The target was a bacterial ABM domain-containing protein: MTACFAVIFTSTRTEGDNGYAEAAERMDLLVREQPGFLGVESVRGADGVGITVSYWQSEAAILAWRQHPEHRLIQERGRLQWYSAFHTRVCKVEREYRFSL

The starting binder was a nanobody (VHH): EVQLLESGGGLVQPGGSLRLSCAASGFTEEEDIDSWVRQAPGKGPEWVSGIFSDGSYTYYARSVKGRFTISRDNSKNTLYLQMNSLRAEDTAVYYCARTLDDDDDLTYELPAFYRGQGTLVTVSS

The predicted pose of the binder on its target:
């Protein structure tokens, strides 16, 4: 078992960058330093709907990241400026299958 | 009853300075982050600055960085925003906001959040 937990963050962006790209770049650098971080995948459609899935060794690692001071400030900015809607799901990964040529 | 009360707004010329205050009262739970948010007429809210309850970390929107300074006086339970080099674009109603510390670490519920009534800052040419 390589990944234990996934956090699914679905959001809808408000109009304009408003410093979002710079903040997202900072968060990408910072999250890679977090204990228990396993990876992240992210996409955003032209309609502003985005999905980010992060992968973690434990729920404790997820909590520590949620409580990180810089991440909390970014969550505040998101609630106040960048997102018109979002939700988060915390999931346990029960099975994993891979395919590649 | 919890209350956040902003003061210090007013009319100022471009290039001038103002200091906003936000007095907090009635809170029984620990705060986590205090913020300043502004809203210009006909526009959505814009986050301006934030500070942690212990004063250890501050952050600023790019539009105000280098001109505005957030600070706290914990002995007076008061948040400040020093605004220098004001521009017409800074005209807005300024609100302080407080996010409380979430002691239940296993939920993803948003922490309790409060905003004051606001104070008007007008920068006129």
């Amino acid at each position: 078992m390589t990944a234990c937990f996934a956090v699914i963050f679905t959001s809808t962006r408000t109009e304009g960058d408003n410093g979002y790209a710079e903040a997202a770049e900072r968060m990408d650098l910072l999250v890679r330093e977090q204990p228990g971080f396993l990876g992240v995948e992210s996409v955003r459609g032209a309609d502003g709907v985005g999905i980010t899935v992060s992968y973690w060794q434990s729920e404790a690692a997820i909590l520590a990241w949620r409580q990180h001071p810089e991440h909390r400030l970014i969550q505040e900015r998101g609630r106040l400026q960048w997102y018109s809607a979002f939700h988060t799901r915390v999931c346990k990964v029960e099975r994993e299958y891979r395919f590649s040529l | 009853e919890v209350q956040l009360l902003e003061s210090g707004g007013g009319l100022v010329q471009p290039g001038g300075s103002l200091r906003l205050s936000c007095a907090a009262s009635g809170f029984t739970e620990e705060e986590d982050i205090d913020s300043w948010v502004r809203q210009a007429p006909g526009k959505g809210p814009e986050w301006v600055s934030g500070i942690f309850s212990d004063g250890s970390y501050t952050y600023y929107a790019r539009s105000v960085k280098g001109r505005f300074t957030i600070s706290r006086d914990n002995s007076k339970n008061t948040l400040y925003l020093q605004m220098n080099s004001l521009r017409a674009e800074d005209t807005a109603v300024y609100y302080c906001a407080r996010t409380l510390d979430d002691d239940d670490d296993l939920t993803y519920e948003l922490p309790a959040f409060y905003r004051g009534q606001g104070t008007l800052v007008t920068v006129s040419s």

The site was mostly helical, covering parts of the target from Glu59 to Trp82, along with Glu22, Ala23 and the strand residues Thr88 and Val90. Numbering runs sequentially along each chain, without an antibody scheme, and every mutated residue was the binder's. All structures and outcomes here were computed predictions, assessed at the interface, and none was measured.

## Mutant 1: position 52

The first mutation put isoleucine in place of Phe52, in CDR2. The starting design could not be placed reliably on the target, so the phenylalanine's partners were unknown.

Predicted engagement of the target intensified greatly, and this mutant became the working design. Ile52 rested against the target's Pro69, Arg72 and Leu73. A compact, branched hydrophobe probably fitted this helical surface better than a broad ring.

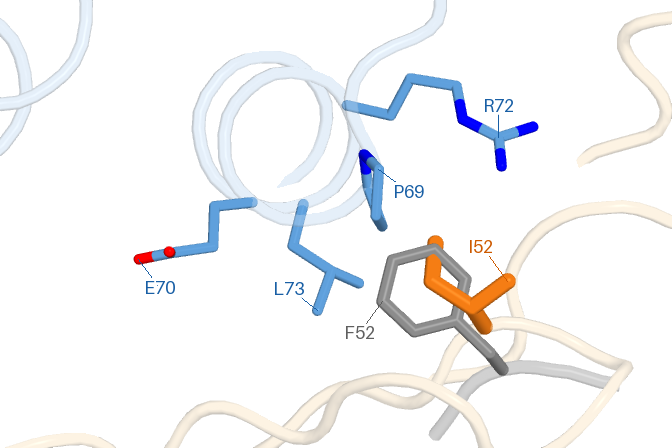
Isoleucine (orange) in place of Phe52 (gray), with the target's Pro69, Glu70, Arg72 and Leu73 in blue. These views use one predicted model apiece and draw its polar contacts as dashes; the text follows the consensus of the predictions, so the two can differ.

## Mutant 2: positions 35 and 99

Asparagine in place of Ser35 (CDR1) came with leucine in place of Thr99 (CDR3). Ser35 had grazed the target's Glu76 and Leu80, while Thr99 had hydrogen-bonded to that glutamate.

Modelled binding suffered badly, and the pair was dropped. No dependable pose emerged. Leucine has no hydroxyl to offer a carboxylate, and asparagine may have crowded the same spot, so either could have been responsible.

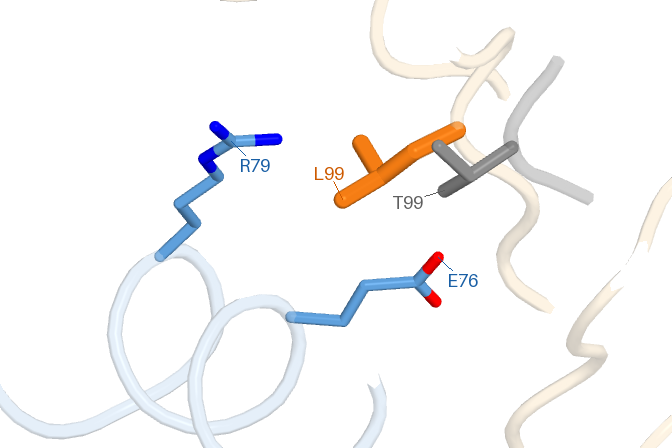
Leucine in place of Thr99, with the target's Glu76 and Arg79.

## Mutant 3: positions 52 and 113

This mutant had valine in place of Ile52 and tryptophan in place of Phe113 (CDR3). Ile52 had covered the target's Pro69, Arg72 and Leu73, and Phe113 its Leu80.

In prediction, it performed far worse than the working design and was discarded. Its placement was uncertain. Valine may have been too short or tryptophan too bulky, but their effects could not be separated.

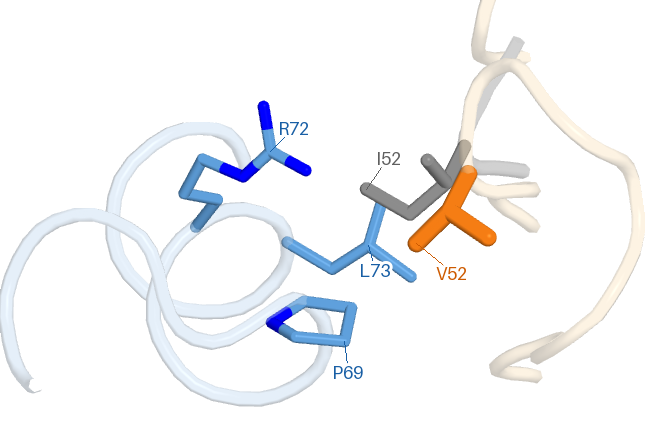
Valine in place of Ile52, overlaid on the earlier design's pose, with the target's Pro69, Arg72 and Leu73.

## Mutant 4: position 99

Serine in place of Thr99 removed a methyl group from a hydrogen-bond partner of the target's Glu76.

Built from the working design, this mutant was predicted to be neither stronger nor weaker, and threonine stayed. Serine kept the bond, suggesting that the hydroxyl mattered more than the methyl. Elsewhere, the binder's Pro111 gained a backbone hydrogen bond to the target's Arg79, and the binder's Tyr108 left the target's Thr88.

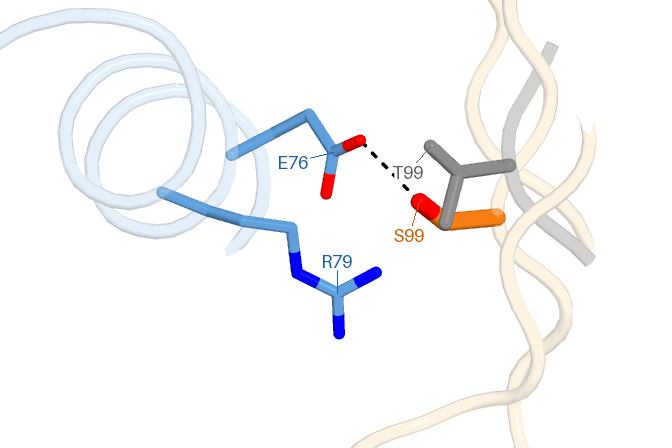
Serine in place of Thr99, with the target's Glu76 and Arg79.

## Mutant 5: position 31

Aspartate in place of Glu31 shortened a CDR1 side chain that had no consistent contact with the target.

Afterward, the expected affinity was about the same, and the mutation was set aside. Asp31 formed a salt bridge with the target's Arg72. Such pairs often gain little when water competes for the charges, which may have applied here.

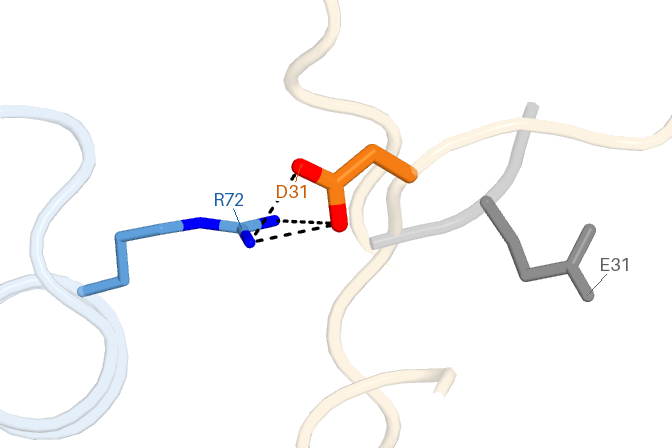
Aspartate in place of Glu31 near the target's Arg72, with the old binder overlaid on the new pose.

## Mutant 6: position 113

Next came isoleucine in place of Phe113, whose ring had leaned on the target's Leu80.

Computed engagement intensified, and Ile113 joined Ile52 in the working design. The new side chain lay against the target's Arg79, while the binder's framework Val37 took up contact with Leu80. Arginine's hydrocarbon stem can support an aliphatic neighbour, and removing the ring perhaps let the framework settle closer.

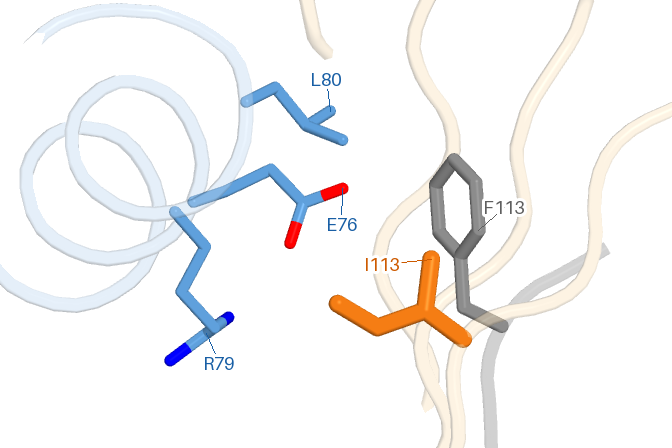
Isoleucine in place of Phe113, with the target's Glu76, Arg79 and Leu80.

## Mutant 7: positions 35 and 58

Lysine in place of Ser35 was paired with tyrosine in place of Thr58 (CDR2). By now Ser35 hydrogen-bonded to the target's Glu76, while Thr58 only brushed its Leu73.

Predicted binding suffered severely, and neither mutation was kept. The binder had no reliable position. Although lysine complements glutamate in charge, it may have been too long for serine's space; the larger tyrosine could also have interfered.

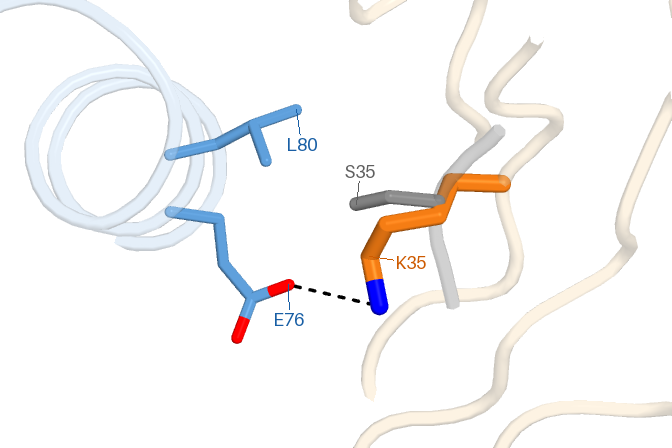
Lysine in place of Ser35, with the target's Glu76 and Leu80.

## Mutant 8: position 111

Valine in place of Pro111 altered a CDR3 residue resting on the target's Arg79.

This form was modelled on a par with the working design, so proline remained. Valine made the same contact, though the binder's Asp101 lost its salt bridge to the target's Arg72. Either small nonpolar residue apparently sufficed.

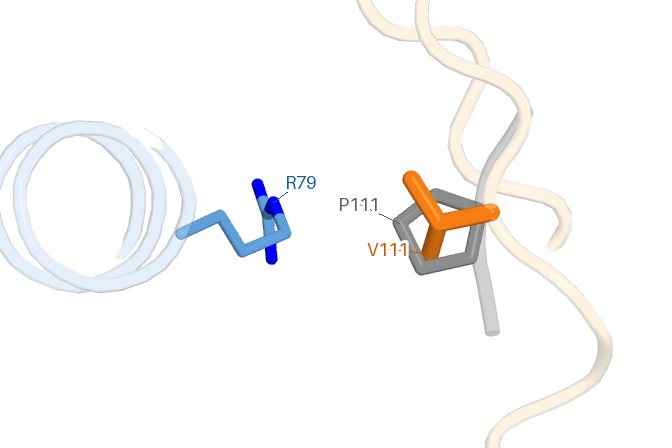
Valine in place of Pro111, with the target's Arg79.

## Mutant 9: positions 57 and 59

CDR2 received arginine in place of Tyr57 and tryptophan in place of Tyr59. The first ring had covered the target's Pro69 and Glu70, the second its Leu73 and Ile74.

The mutant was by far the weaker binder in prediction and was dropped. Arg57 formed a salt bridge with Glu70 but approached the target's like-charged Arg26, while Trp59 lay on Glu70 and Leu73. Other contacts shifted: the binder's Tyr108 gained a hydrogen bond to the target's Glu59, but the binder's Trp47 and Ile52 lost the target's Leu80 and Arg72, respectively. Repulsion and disturbed packing plausibly outweighed the gains.

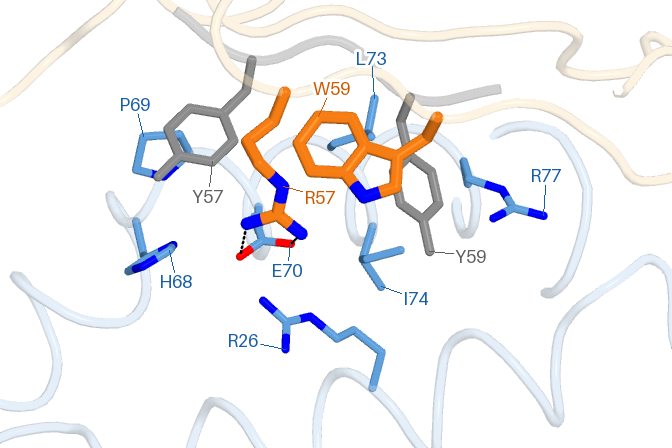
Arginine in place of Tyr57 and tryptophan in place of Tyr59, with target residues including Arg26, Glu70, Leu73 and Ile74.

## Mutant 10: position 33

Valine in place of Ile33 trimmed a CDR1 side chain spanning the target's Arg72 and Glu76.

The computed affinity was essentially the same, and isoleucine stayed. Val33 kept only Glu76. Changes elsewhere may have cancelled out: the binder's Asp32 replaced its Asp101 in bridging to Arg72, and CDR3 gained contacts with the target's Arg79 while losing packing on its Leu63 and Arg66.

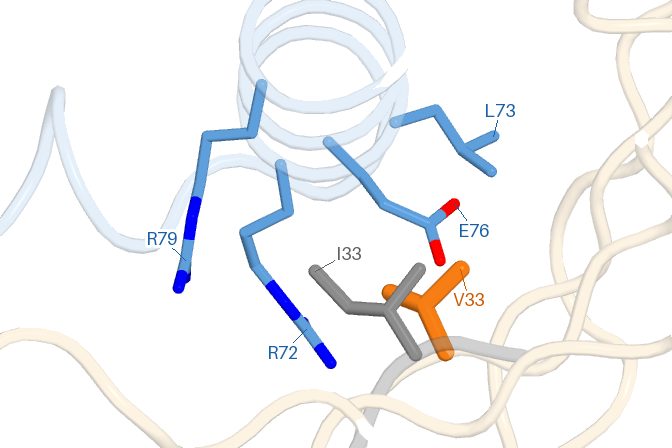
Valine in place of Ile33, with the target's Arg72, Leu73, Glu76 and Arg79.

## Mutant 11: positions 33 and 52

Methionine in place of Ile33 accompanied aspartate in place of Ile52. Both isoleucines had touched the target's Arg72, the first also its Glu76, the second its Pro69 and Leu73.

Predicted engagement waned sharply, and both isoleucines were retained. Met33 lay on Arg72 and Leu73, while Asp52 scarcely reached Pro69 and Leu73. A charge facing that nonpolar patch was a likely cost, although methionine may have contributed.

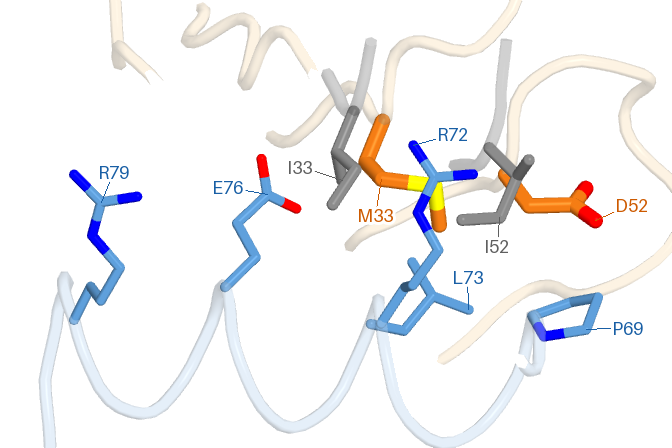
Methionine in place of Ile33 and aspartate in place of Ile52, with target residues including Pro69, Arg72, Leu73 and Glu76.

## Mutant 12: positions 31 and 110

Aspartate in place of Glu31 returned, with threonine in place of Leu110 (CDR3). In the working design, Glu31 now formed a salt bridge with the target's Arg72, and Leu110 touched its Phe86.

Modelled binding improved, and both mutations were carried forward. Yet Asp31 only skimmed Arg72, Thr110 had no lasting partner, and the binder's Asp101 lost its bridge to Arg72. These contacts did not explain the gain. Aspartate alone had been neutral in an earlier background, but threonine was never tested alone.

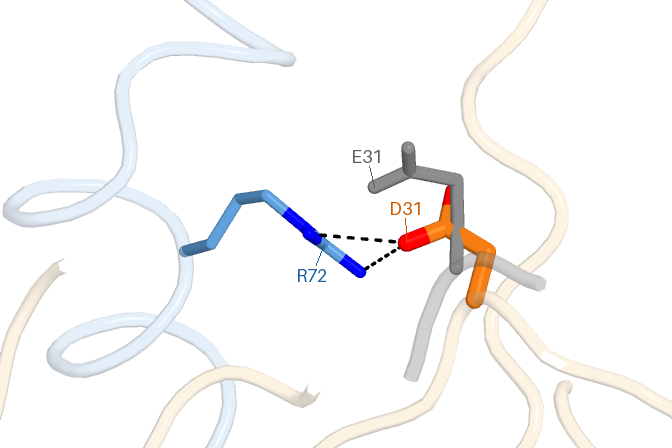
Aspartate in place of Glu31, with the target's Arg72.

## Mutant 13: position 32

Glutamate in place of Asp32 lengthened a CDR1 residue in marginal contact with the target's Arg72.

In prediction, this form performed about as well as the working design and was not adopted. Glu32 made no regular contact, suggesting that the position contributed little.

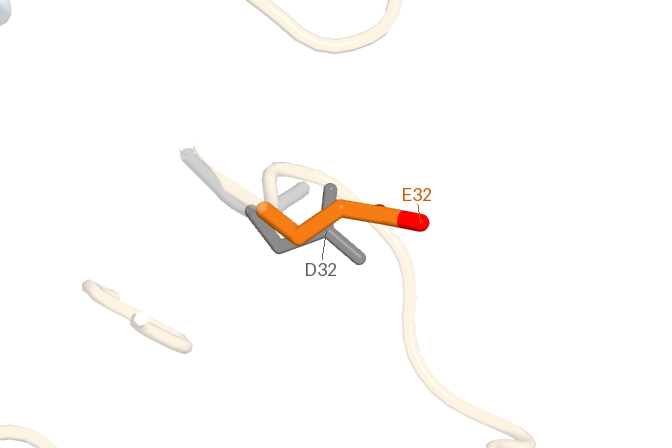
Glutamate in place of Asp32, with no target residue near enough to draw.

## Mutant 14: position 113

Aspartate in place of Ile113 put a negative charge where the binder had pressed against the target's Arg79.

The result was a much weaker predicted binder, so isoleucine stayed. No trustworthy pose was found. The position probably needed nonpolar packing, which an opposite charge could not replace.

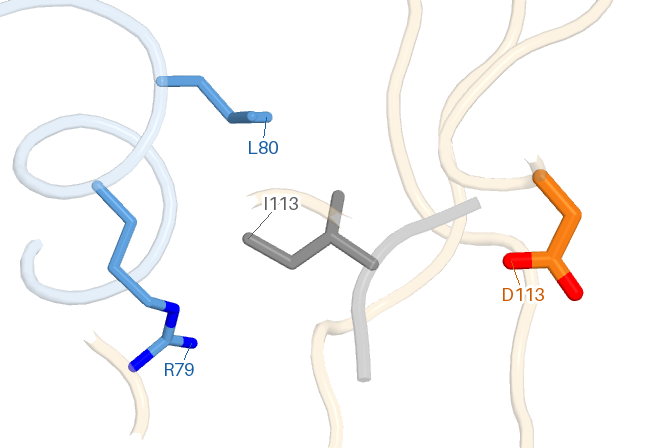
Aspartate in place of Ile113, overlaid on the earlier design's pose, with the target's Arg79 and Leu80.

## Mutant 15: position 51

Methionine in place of Ile51 changed a CDR2 residue that just reached the target's Leu73.

The expected affinity was about the same, and the mutation was not kept. Met51 touched Leu73 just as lightly, so this position seemed peripheral.

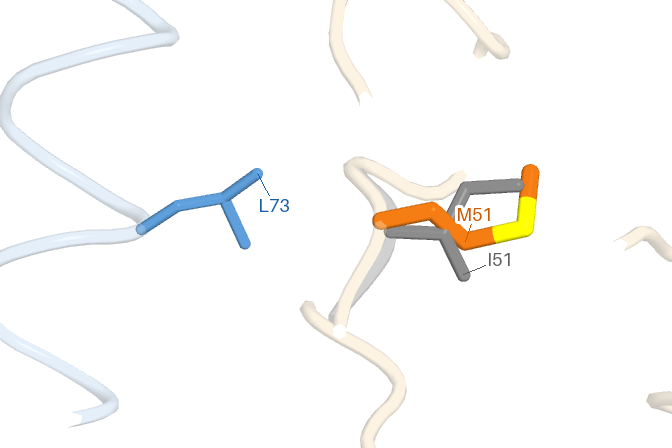
Methionine in place of Ile51, with the target's Leu73.

## Mutant 16: position 104

Glycine in place of Asp104 removed a CDR3 side chain from the fringe of the target's Leu63 and Gln67.

Computed engagement persisted essentially unchanged, and aspartate remained. Glycine kept both faint contacts, implying that the carboxylate added little.

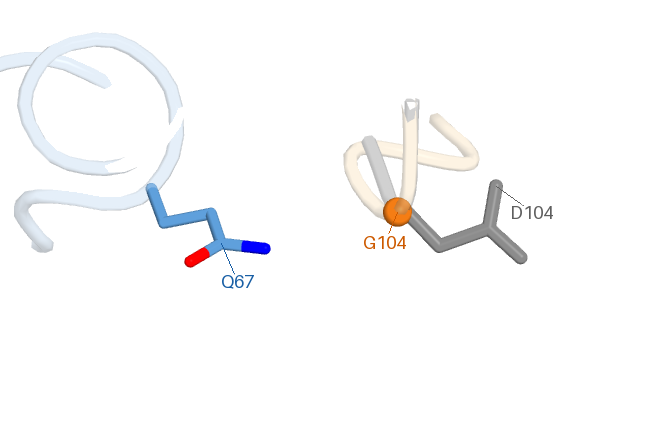
Glycine in place of Asp104, with the target's Gln67.

## The resulting design

Mutant 12 was the best overall, predicted to bind far better than the start. It carried aspartate in place of Glu31, isoleucine in place of Phe52, threonine in place of Leu110 and isoleucine in place of Phe113.

Its sequence was: EVQLLESGGGLVQPGGSLRLSCAASGFTEEDDIDSWVRQAPGKGPEWVSGIISDGSYTYYARSVKGRFTISRDNSKNTLYLQMNSLRAEDTAVYYCARTLDDDDDLTYETPAIYRGQGTLVTVSS

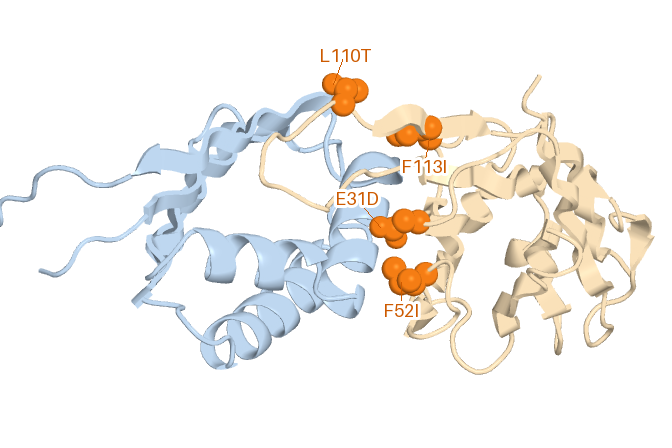
The final complex, with the target pale blue, the binder pale orange and the side chains that differ from the start as orange spheres.

## What the target wanted

The predictions favored medium-sized, branched hydrophobes at two binder positions: Ile52 on the target's Pro69, Arg72 and Leu73, and Ile113 on its Arg79. They also favored keeping small hydroxyl residues at 35 and 99, facing the target's Glu76, and tyrosines at 57 and 59, along its helix from Pro69 to Arg77.

Unmutated binder residues completed the modelled interface. Framework Val37 and Trp47 covered the target's Leu80, and CDR3's Asp101 and Asp103 paired with the target's Arg66 and Arg72. The binder's Leu106 and Tyr108 extended packing to the target's Ile62 and Val90.

Binder positions 32, 51, 104 and 111 tolerated the mutations tried without predicted benefit. The predictions disfavored aspartate at 113 and phenylalanine at 52. Less conclusively, because the mutations came in pairs, they disfavored larger residues at 35 and 99, valine or aspartate at 52, arginine at 57, and tryptophan at 59 or 113. Overall, they favored close nonpolar fit over the addition of a salt bridge.